The target was a surface-adhesin protein E-like domain-containing protein from an unclassified Variovorax.

Target sequence: MKRFPLLCLALLVCAGARAEWLTLAGSAGDAGNDYVQVDPTSVEAEGTHRIVKLRLSLAQPRTTRDGIMFRSFDAKVDADCAARNARYVSATYFAQPNFVGEPMAVRHFAEDDVRPMTLGGAPRELATRTINAACSVRPKEARESRESAEPRDPPPPEGELLPR

Starting nanobody, numbered sequentially along the chain: QVQLQESGGGLVQAGDSLRLSCTTSGSLSSILAVGWFRQAPGEEREFGASITSDGITNYADSVKGRFTISRDNAKNTVYLQMNSLKAEDTAVYYCAAVRLLSRPGAFGDLYWGQGTQVTVSS

Folding the sequences together gives this model.
């Protein structure tokens, strides 16, 4: 009885998208230092763009422009492989390192709300490394116009986790 | 730039309440957010609670429902009301703040107070 439901659950997990985190800087899981990762298996191609999942954990807390004090976040990044630039599309912030615990806030960024991509005060290096990783995914693996492998739950409106 | 002074720490017993105060050197209206962090011996400093200039609060899971952050702009002071204290709440509590400034990059830095000790005996 328990074996049958567990087997069905395991098959669903194995059939779904599974993150494979590539470390761009720092050491994975090391809350004492900054580290950043991307998931090349999450890449979705649309023309010369690549949407890729990225996550960053910080040695010290930082704050967003609107005052959310966080230690880590995960995000979606739009890498423009032709223009060689990138922007954050959305981010989920956590009070703890390593992306654990209840999310503090979710943010969505309009195309004209460009946020610099930074790690340790060197914004060009993080953006460059992210672009290189996302744009190295071959077109067959990224499959154009296919449904995203990652869930696309509608994120809450900006500020939904904040008092009104 | 921003100077922060914590007060109100002390020794209490489990189940007791305690209120911490963080007074800023300037008007709270120029401060985007104020938060409380804590550091137990041998541990990393961890987030406890924060409040923005427009009153939006956030709490760590470990203190949610027991701690309440509030602000008094007339006194340039942010309070942390700590109820139902537990031995695991023993730590140095640090006030932290961020100003409303143009920021280089995506994230702002925090300015820290000196800390106030809270000790909860069981």
């Amino acid at each position: 009885m328990k074996r049958f439901p567990l087997l069905c659950l395991a098959l669903l997990v194995c059939a779904g998208a599974r993150a494979e985190w590539l470390t761009l800087a720092g050491s994975a899981g090391d809350a004492g230092n900054d580290y950043v990762q991307v998931d090349p298996t999450s890449v979705e191609a649309e023309g010369t763009h690549r949407i890729v999942k990225l996550r960053l954990s910080l040695a010290q807390p930082r704050t967003t422009r609107d005052g959310i004090m966080f230690r880590s976040f995960d995000a979606k990044v739009d890498a423009d492989c032709a223009a060689r630039n990138a922007r954050y599309v959305s981010a989920t912030y956590f009070a703890q390192p390593n992306f654990v615990g209840e999310p503090m806030a979710v943010r969505h960024f309009a195309e004209d709300d460009v946020r610099p991509m930074t790690l340790g005060g060197a914004p060009r290096e993080l953006a460059t490394r992210t672009i290189n990783a996302a744009c190295s995914v071959r077109p067959k693996e990224a499959r154009e116009s296919r449904e995203s492998a990652e869930p696309r739950d509608p994120p809450p409106p900006e500020g939904e986790l904040l008092p009104r | 730039q921003v100077q922060l002074q914590e007060s109100g720490g002390g020794l209490v017993q489990a189940g007791d309440s305690l209120r911490l105060s963080c007074t800023t050197s300037g008007s709270l209206s120029s401060i985007l957010a104020v938060g409380w962090f804590r550091q137990a011996p041998g541990e990393e400093r961890e987030f406890g609670a924060s409040i923005t200039s427009d009153g939006i609060t956030n709490y760590a899971d470990s203190v949610k429902g027991r701690f309440t952050i509030s602000r008094d702009n007339a006194k340039n002071t942010v309070y942390l009301q700590m109820n139902s204290l537990k031995a695991e709440d023993t730590a140095v509590y640090y006030c932290a703040a961020v100003r409303l400034l143009s920021r280089p990059g995506a994230f702002g830095d925090l300015y820290w107070g000196q800390g106030t000790q809270v000790t909860v005996s069981s």

Every structure and every shift in binding described here came from prediction, not from measurement.

The G55S mutant ranked about level with the parent sequence, meaning the best design so far, at this point the starting nanobody. Neither Gly55 nor the serine replacing it in CDR2 made lasting contact with the target, so the added hydroxyl apparently had nothing to work with. The change was not kept.

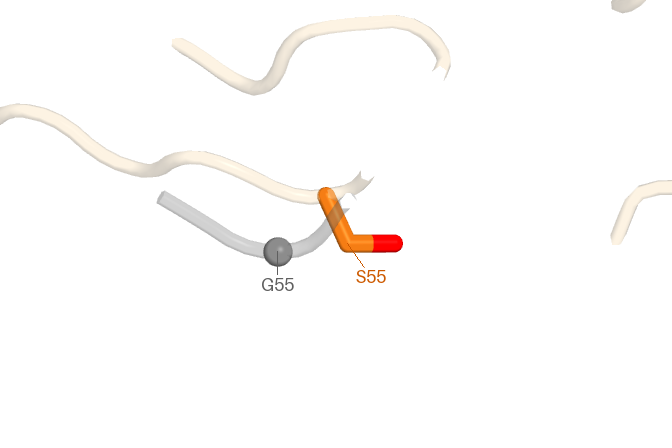
G55S, with no target residue near enough to draw; close-ups show the old side chain in gray, the new one in orange and target residues in blue. Throughout, dashed lines are the polar contacts of just the one model drawn; some don't hold up in repeat predictions, and the text doesn't count them.

R103L, in CDR3, made the nanobody far less likely to bind, by the model. Arg103 had only grazed the target's Arg65, yet with leucine there the complex could not be modelled reliably. So faint a contact did not explain the loss. The arginine may have mattered for the shape or solvent exposure of its own loop, and it was retained.

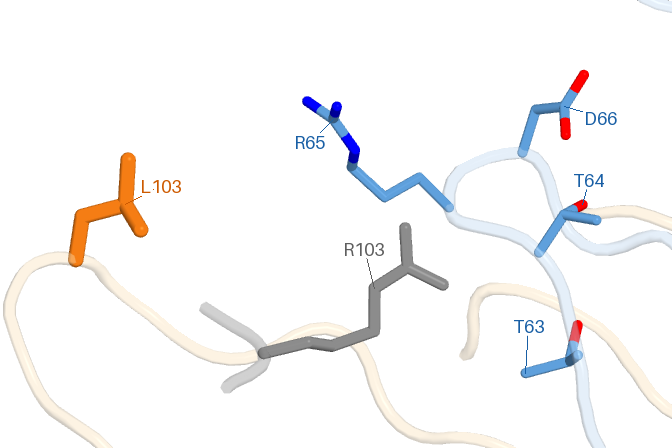
R103L laid onto the parent's pose, beside target residues Thr63, Thr64, Arg65 and Asp66.

R103F also ranked far below the parent sequence and was dropped. An aromatic ring can stack against an arginine such as the target's Arg65, but this mutant had no dependable binding geometry in which to see that. Both replacements traded a flexible, charged side chain for a hydrophobic one, which suggested that this part of CDR3 needed to stay polar.

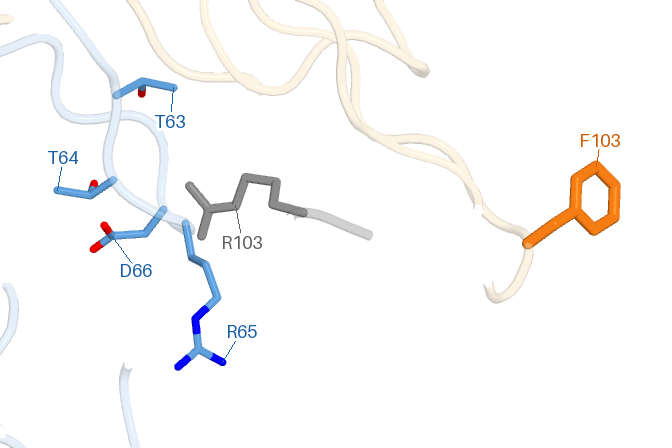
R103F superimposed on the parent's pose, with the target's Thr63, Thr64, Arg65 and Asp66.

The CDR3 change L110I was expected to reduce affinity. Leu110 had rested against the target's Pro61 and Met69, whereas the isoleucine mutant's placement was uncertain. The two side chains are equal in size and similarly hydrophobic, but isoleucine branches closer to the backbone. This patch therefore seemed sensitive to shape as well as to hydrophobicity, and leucine stayed.

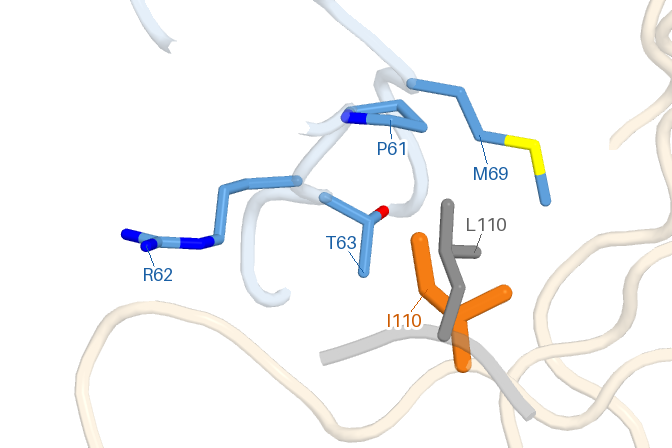
L110I with the target's Pro61, Arg62, Thr63 and Met69.

With G35K, at the end of CDR1, the ranking fell steeply. Gly35 had lain at the very edge of contact with the target's Met69, and the lysine mutant gave no trustworthy complex. Because glycine has no side chain, it may have left the space that the methionine needed. A long, charged residue would crowd that space, and the change was discarded.

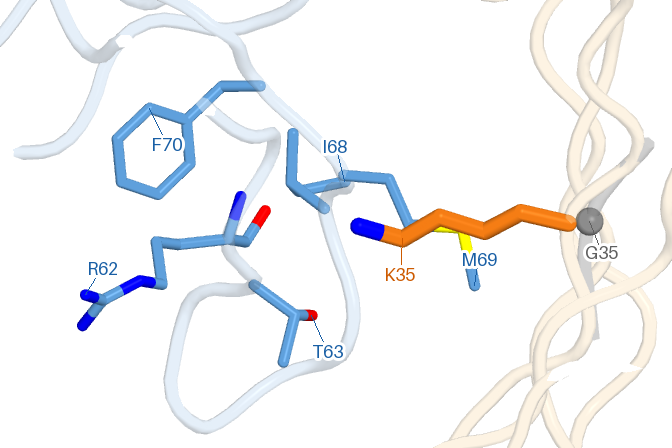
G35K placed on the parent's pose, among target residues Arg62, Thr63, Ile68, Met69 and Phe70.

L110K was expected to reduce affinity sharply and was not adopted. Leucine's hydrophobic contacts with the target's Pro61 and Met69 gave way to an unresolved binding mode. Lysine has a nonpolar stem, but it lacks leucine's branched tip and ends in a charge that is costly to bury. That could explain why it fared worse than isoleucine.

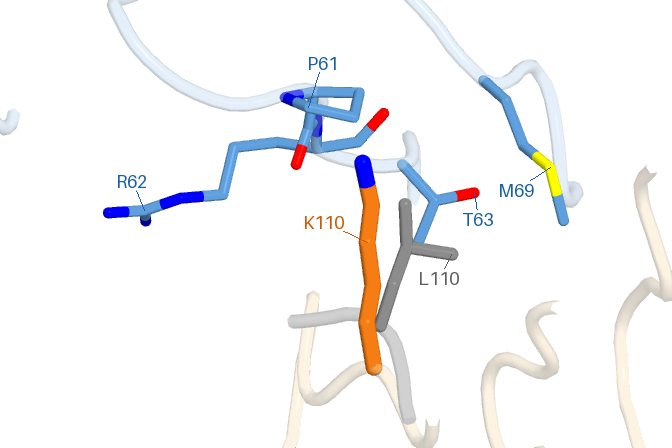
L110K overlaid on the parent's pose, next to the target's Pro61, Arg62, Thr63 and Met69.

By the model, the G35H mutant was much less likely to bind than the parent sequence. Glycine's marginal contact with the target's Met69 was again replaced by a complex too uncertain to interpret. Histidine is shorter than lysine and mostly neutral, so added bulk looked a better common explanation than charge. Gly35 was left in place.

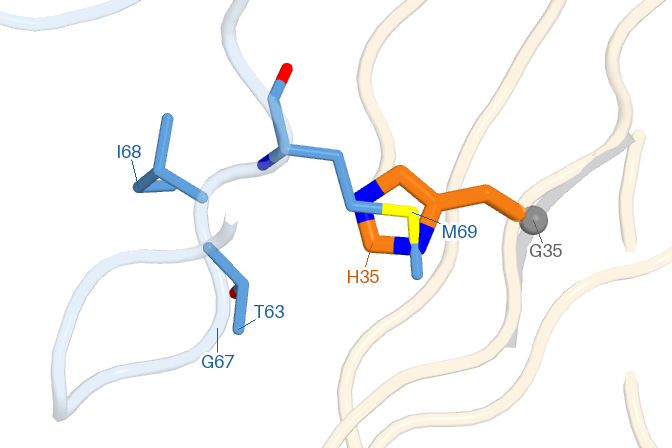
G35H set on the parent's pose, with target residues Thr63, Gly67, Ile68 and Met69.

G108P ranked much lower and was set aside. In CDR3, Gly108 had formed a main-chain hydrogen bond with the backbone of the target's Thr63, and the proline mutant could not be positioned with confidence. Proline has no amide hydrogen to donate and allows only a narrow range of backbone angles. Either property could have disrupted this close pairing of the two chains.

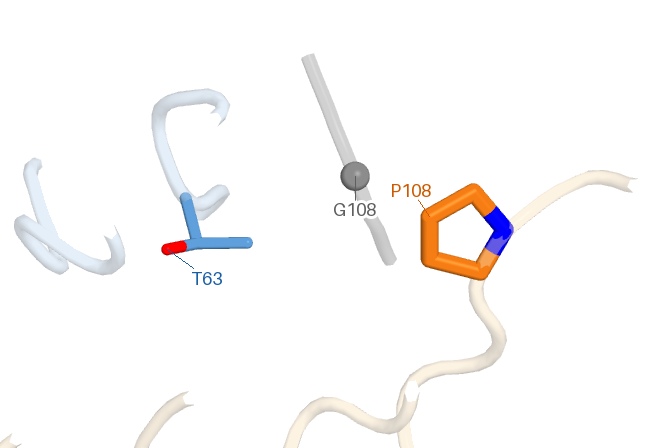
G108P laid onto the parent's pose, opposite the target's Thr63.

For S50A, in CDR2, the model indicated a large drop in the likelihood of binding. Ser50 had only brushed the target's Met69, and removing its hydroxyl left no reliable complex. That contact offered little explanation, particularly since alanine would normally suit a methionine neighbor. The hydroxyl may have supported the nanobody's own structure, and serine was kept.

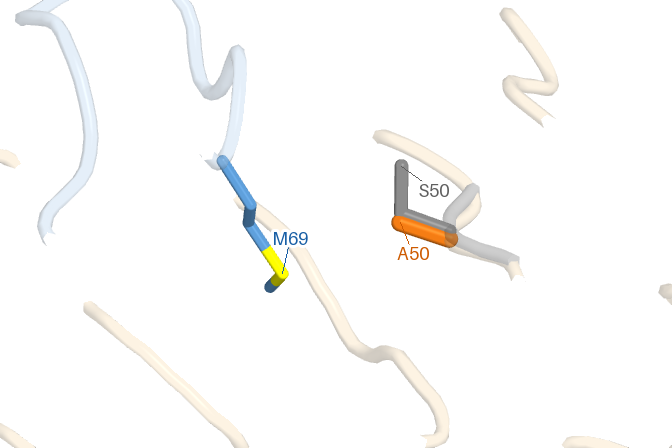
S50A superimposed on the parent's pose, near the target's Met69.

G105P ranked far higher than the parent sequence. Gly105, in CDR3, had made glancing contact with the target's Pro116 and Thr118, while the proline lay lightly against the target's Arg65 instead. Next door, the nanobody's Ala106 gained a nonpolar contact with the target's Pro116. Since the proline itself touched so little, it probably acted by stiffening the loop in a shape that suited the target. This mutant became the parent sequence.

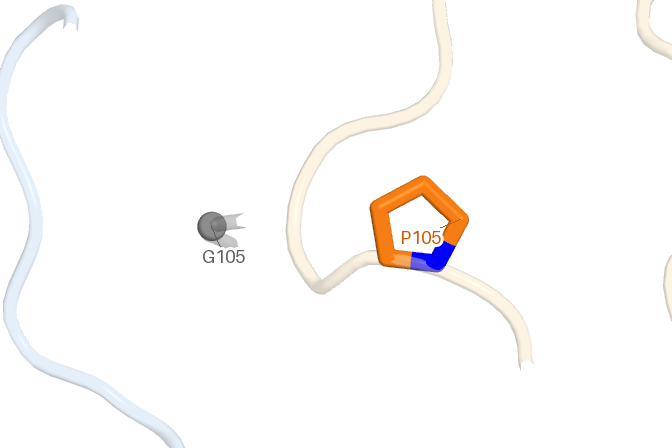
G105P with the previous binder laid onto the new pose and no target residue close enough to draw.

A96M, at the base of CDR3, was expected to reduce affinity greatly relative to the new parent sequence. Ala96 had just reached the target's Met69, and with methionine in its place the model found no convincing arrangement. As at nanobody position 35, slight contact with this target residue apparently did not mean there was room to fill. Alanine was retained.

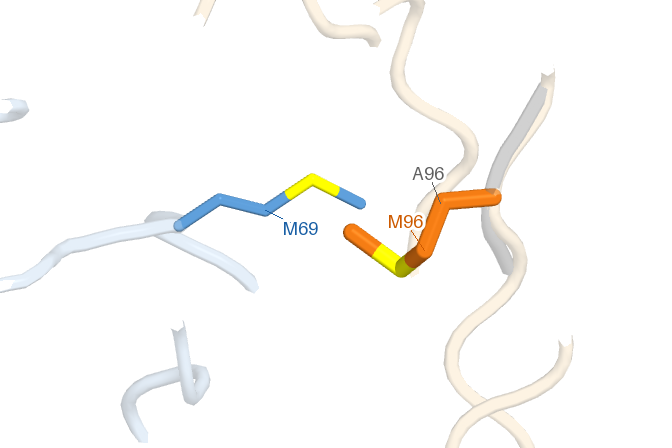
A96M overlaid on the parent's pose, beside the target's Met69.

The CDR2 change N58Y was expected to enhance affinity. Asn58 had leaned on the target's Met104. Tyrosine preserved that contact, extended to the target's Ile68 and formed a hydrogen bond with the target's Arg107. A broad ring with a polar tip plausibly suited a site where hydrophobic side chains lay near a charged one. The change was carried forward, making G105P+N58Y the parent sequence.

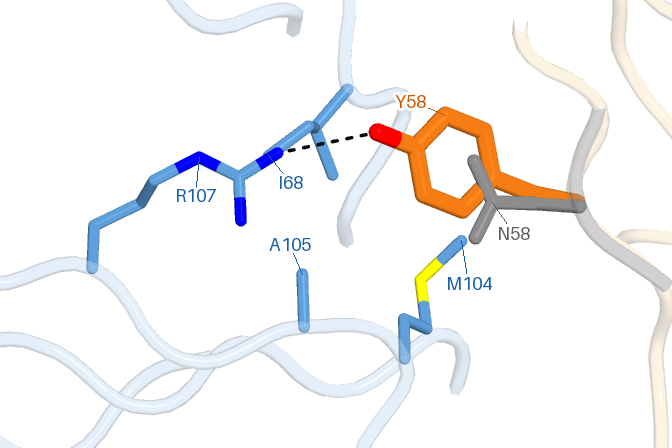
N58Y with target residues Ile68, Met104, Ala105 and Arg107.

A33V left the likelihood of binding essentially unchanged, by the model. Ala33, in CDR1, had sat against the target's Gly67, and the larger valine reached the target's Met69 as well. Elsewhere, however, the nanobody's Leu110 lost contact with the target's Pro61 and Met69, and its Trp112 also came away from that proline. The gain and the losses may have cancelled out, and the parent sequence stood.

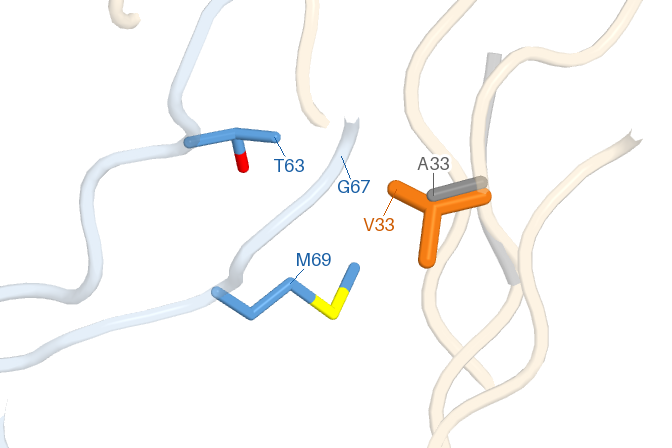
A33V alongside the target's Thr63, Gly67 and Met69.

The L32T mutant ranked lower than the parent sequence and was not kept. Leu32, in CDR1, had spanned the target's Asp66 and Gly67, but threonine held only the aspartate. A target glycine leaves its backbone exposed for a nonpolar side chain to lie across, and the shorter, more polar threonine probably covered too little of that surface.

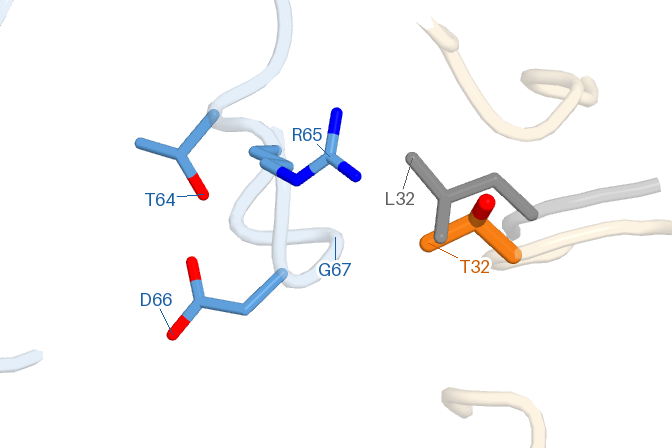
L32T with the target's Thr64, Arg65, Asp66 and Gly67.

L110D made binding far less likely, by the model. In this parent sequence Leu110 nestled against the target's Pro61, Thr63 and Met69, while the aspartate mutant had no well-defined complex. A short, charged side chain was presumably a poor match for that largely nonpolar surface. With isoleucine costly and either charge costlier still, both the shape and the hydrophobicity of leucine appeared to matter, and it stayed.

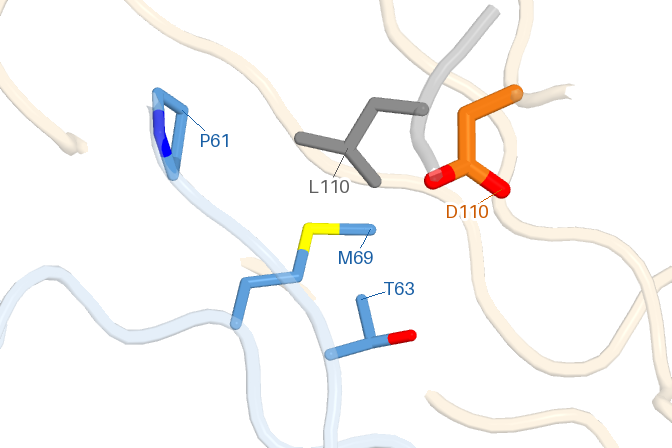
L110D placed on the parent's pose, with target residues Pro61, Thr63 and Met69.

A large reduction in affinity was expected for G35F, and it too was discarded. Where glycine had skimmed the target's Met69, phenylalanine left the binding mode in doubt. Aromatic rings often pair well with methionine, yet this one fared as poorly as lysine and histidine. Three chemically different replacements thus pointed to a lack of space, either at the interface or within the nanobody.

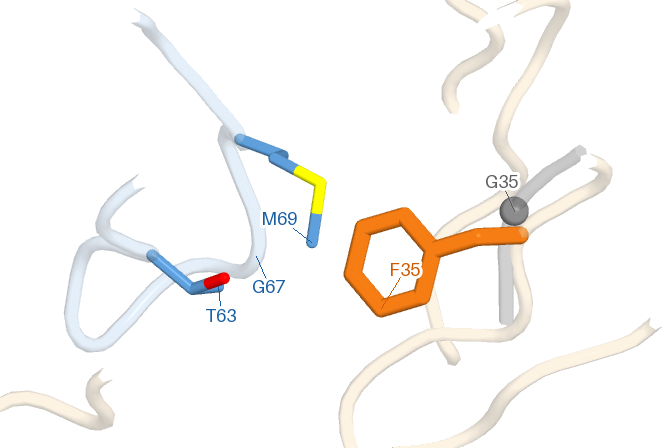
G35F next to the target's Thr63, Gly67 and Met69.

D109T ranked about the same as the parent sequence. Asp109, in CDR3, had formed a salt bridge with the target's Arg62, whereas threonine made only faint contact with it. The salt bridge therefore seemed to contribute little overall, perhaps because water competed for both charges. With no gain predicted, the change was not carried forward.

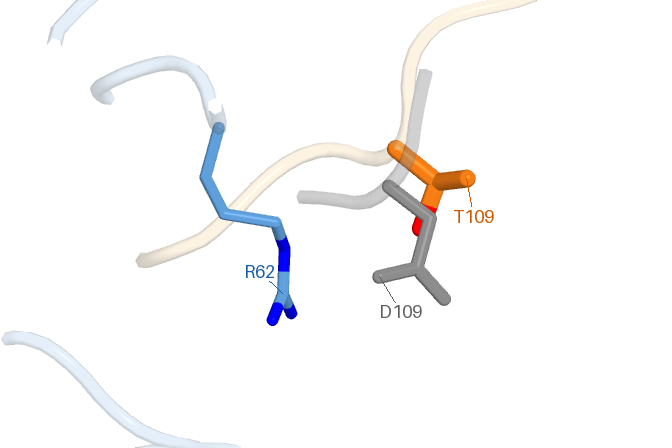
D109T and the target's Arg62.

The best design overall was G105P+N58Y, which ranked far higher than the starting nanobody and had a confidently predicted interface.

Final sequence: QVQLQESGGGLVQAGDSLRLSCTTSGSLSSILAVGWFRQAPGEEREFGASITSDGITYYADSVKGRFTISRDNAKNTVYLQMNSLKAEDTAVYYCAAVRLLSRPPAFGDLYWGQGTQVTVSS

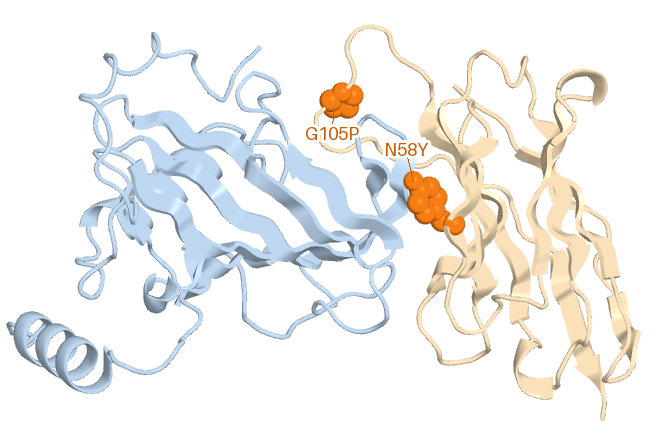
The whole final complex, with the target in pale blue, the binder in pale orange and the side chains that differ from the start as orange spheres.

Taken together, the predictions favored a close, mostly nonpolar fit over the target's stretch from Pro61 to Phe73, centered on Met69. The nanobody's Phe37, Phe47 and Leu110 surrounded that methionine, its Trp112 lay against the target's Pro61, and its Phe107 met the target's Arg62, Phe70 and Phe73. At the margins, the nanobody's Glu44 and Lys64 formed salt bridges with the target's Arg71 and Glu102, respectively. Of these nanobody residues only Leu110 was varied, so the importance of the others was inferred from the structure alone.

Among the side chains tried, the predictions favored proline at nanobody position 105, probably to shape CDR3, and tyrosine at 58, to cover the target's Ile68 and Met104 and hydrogen bond with its Arg107. They favored leucine at 110 and at 32, and glycine at 108 for backbone pairing with the target's Thr63. Small residues were preferred around the target's Met69, namely the nanobody's Gly35, Ser50 and Ala96. Serine at 55, valine at 33 and threonine at 109 were tolerated without predicted benefit.

The predictions argued against bulk at nanobody positions 35 and 96, charge or isoleucine at 110, threonine at 32, proline at 108, loss of the Ser50 hydroxyl and hydrophobic replacements for Arg103. Several of these positions hardly touched the target, so sparse contact was a poor guide to which residues could be changed freely.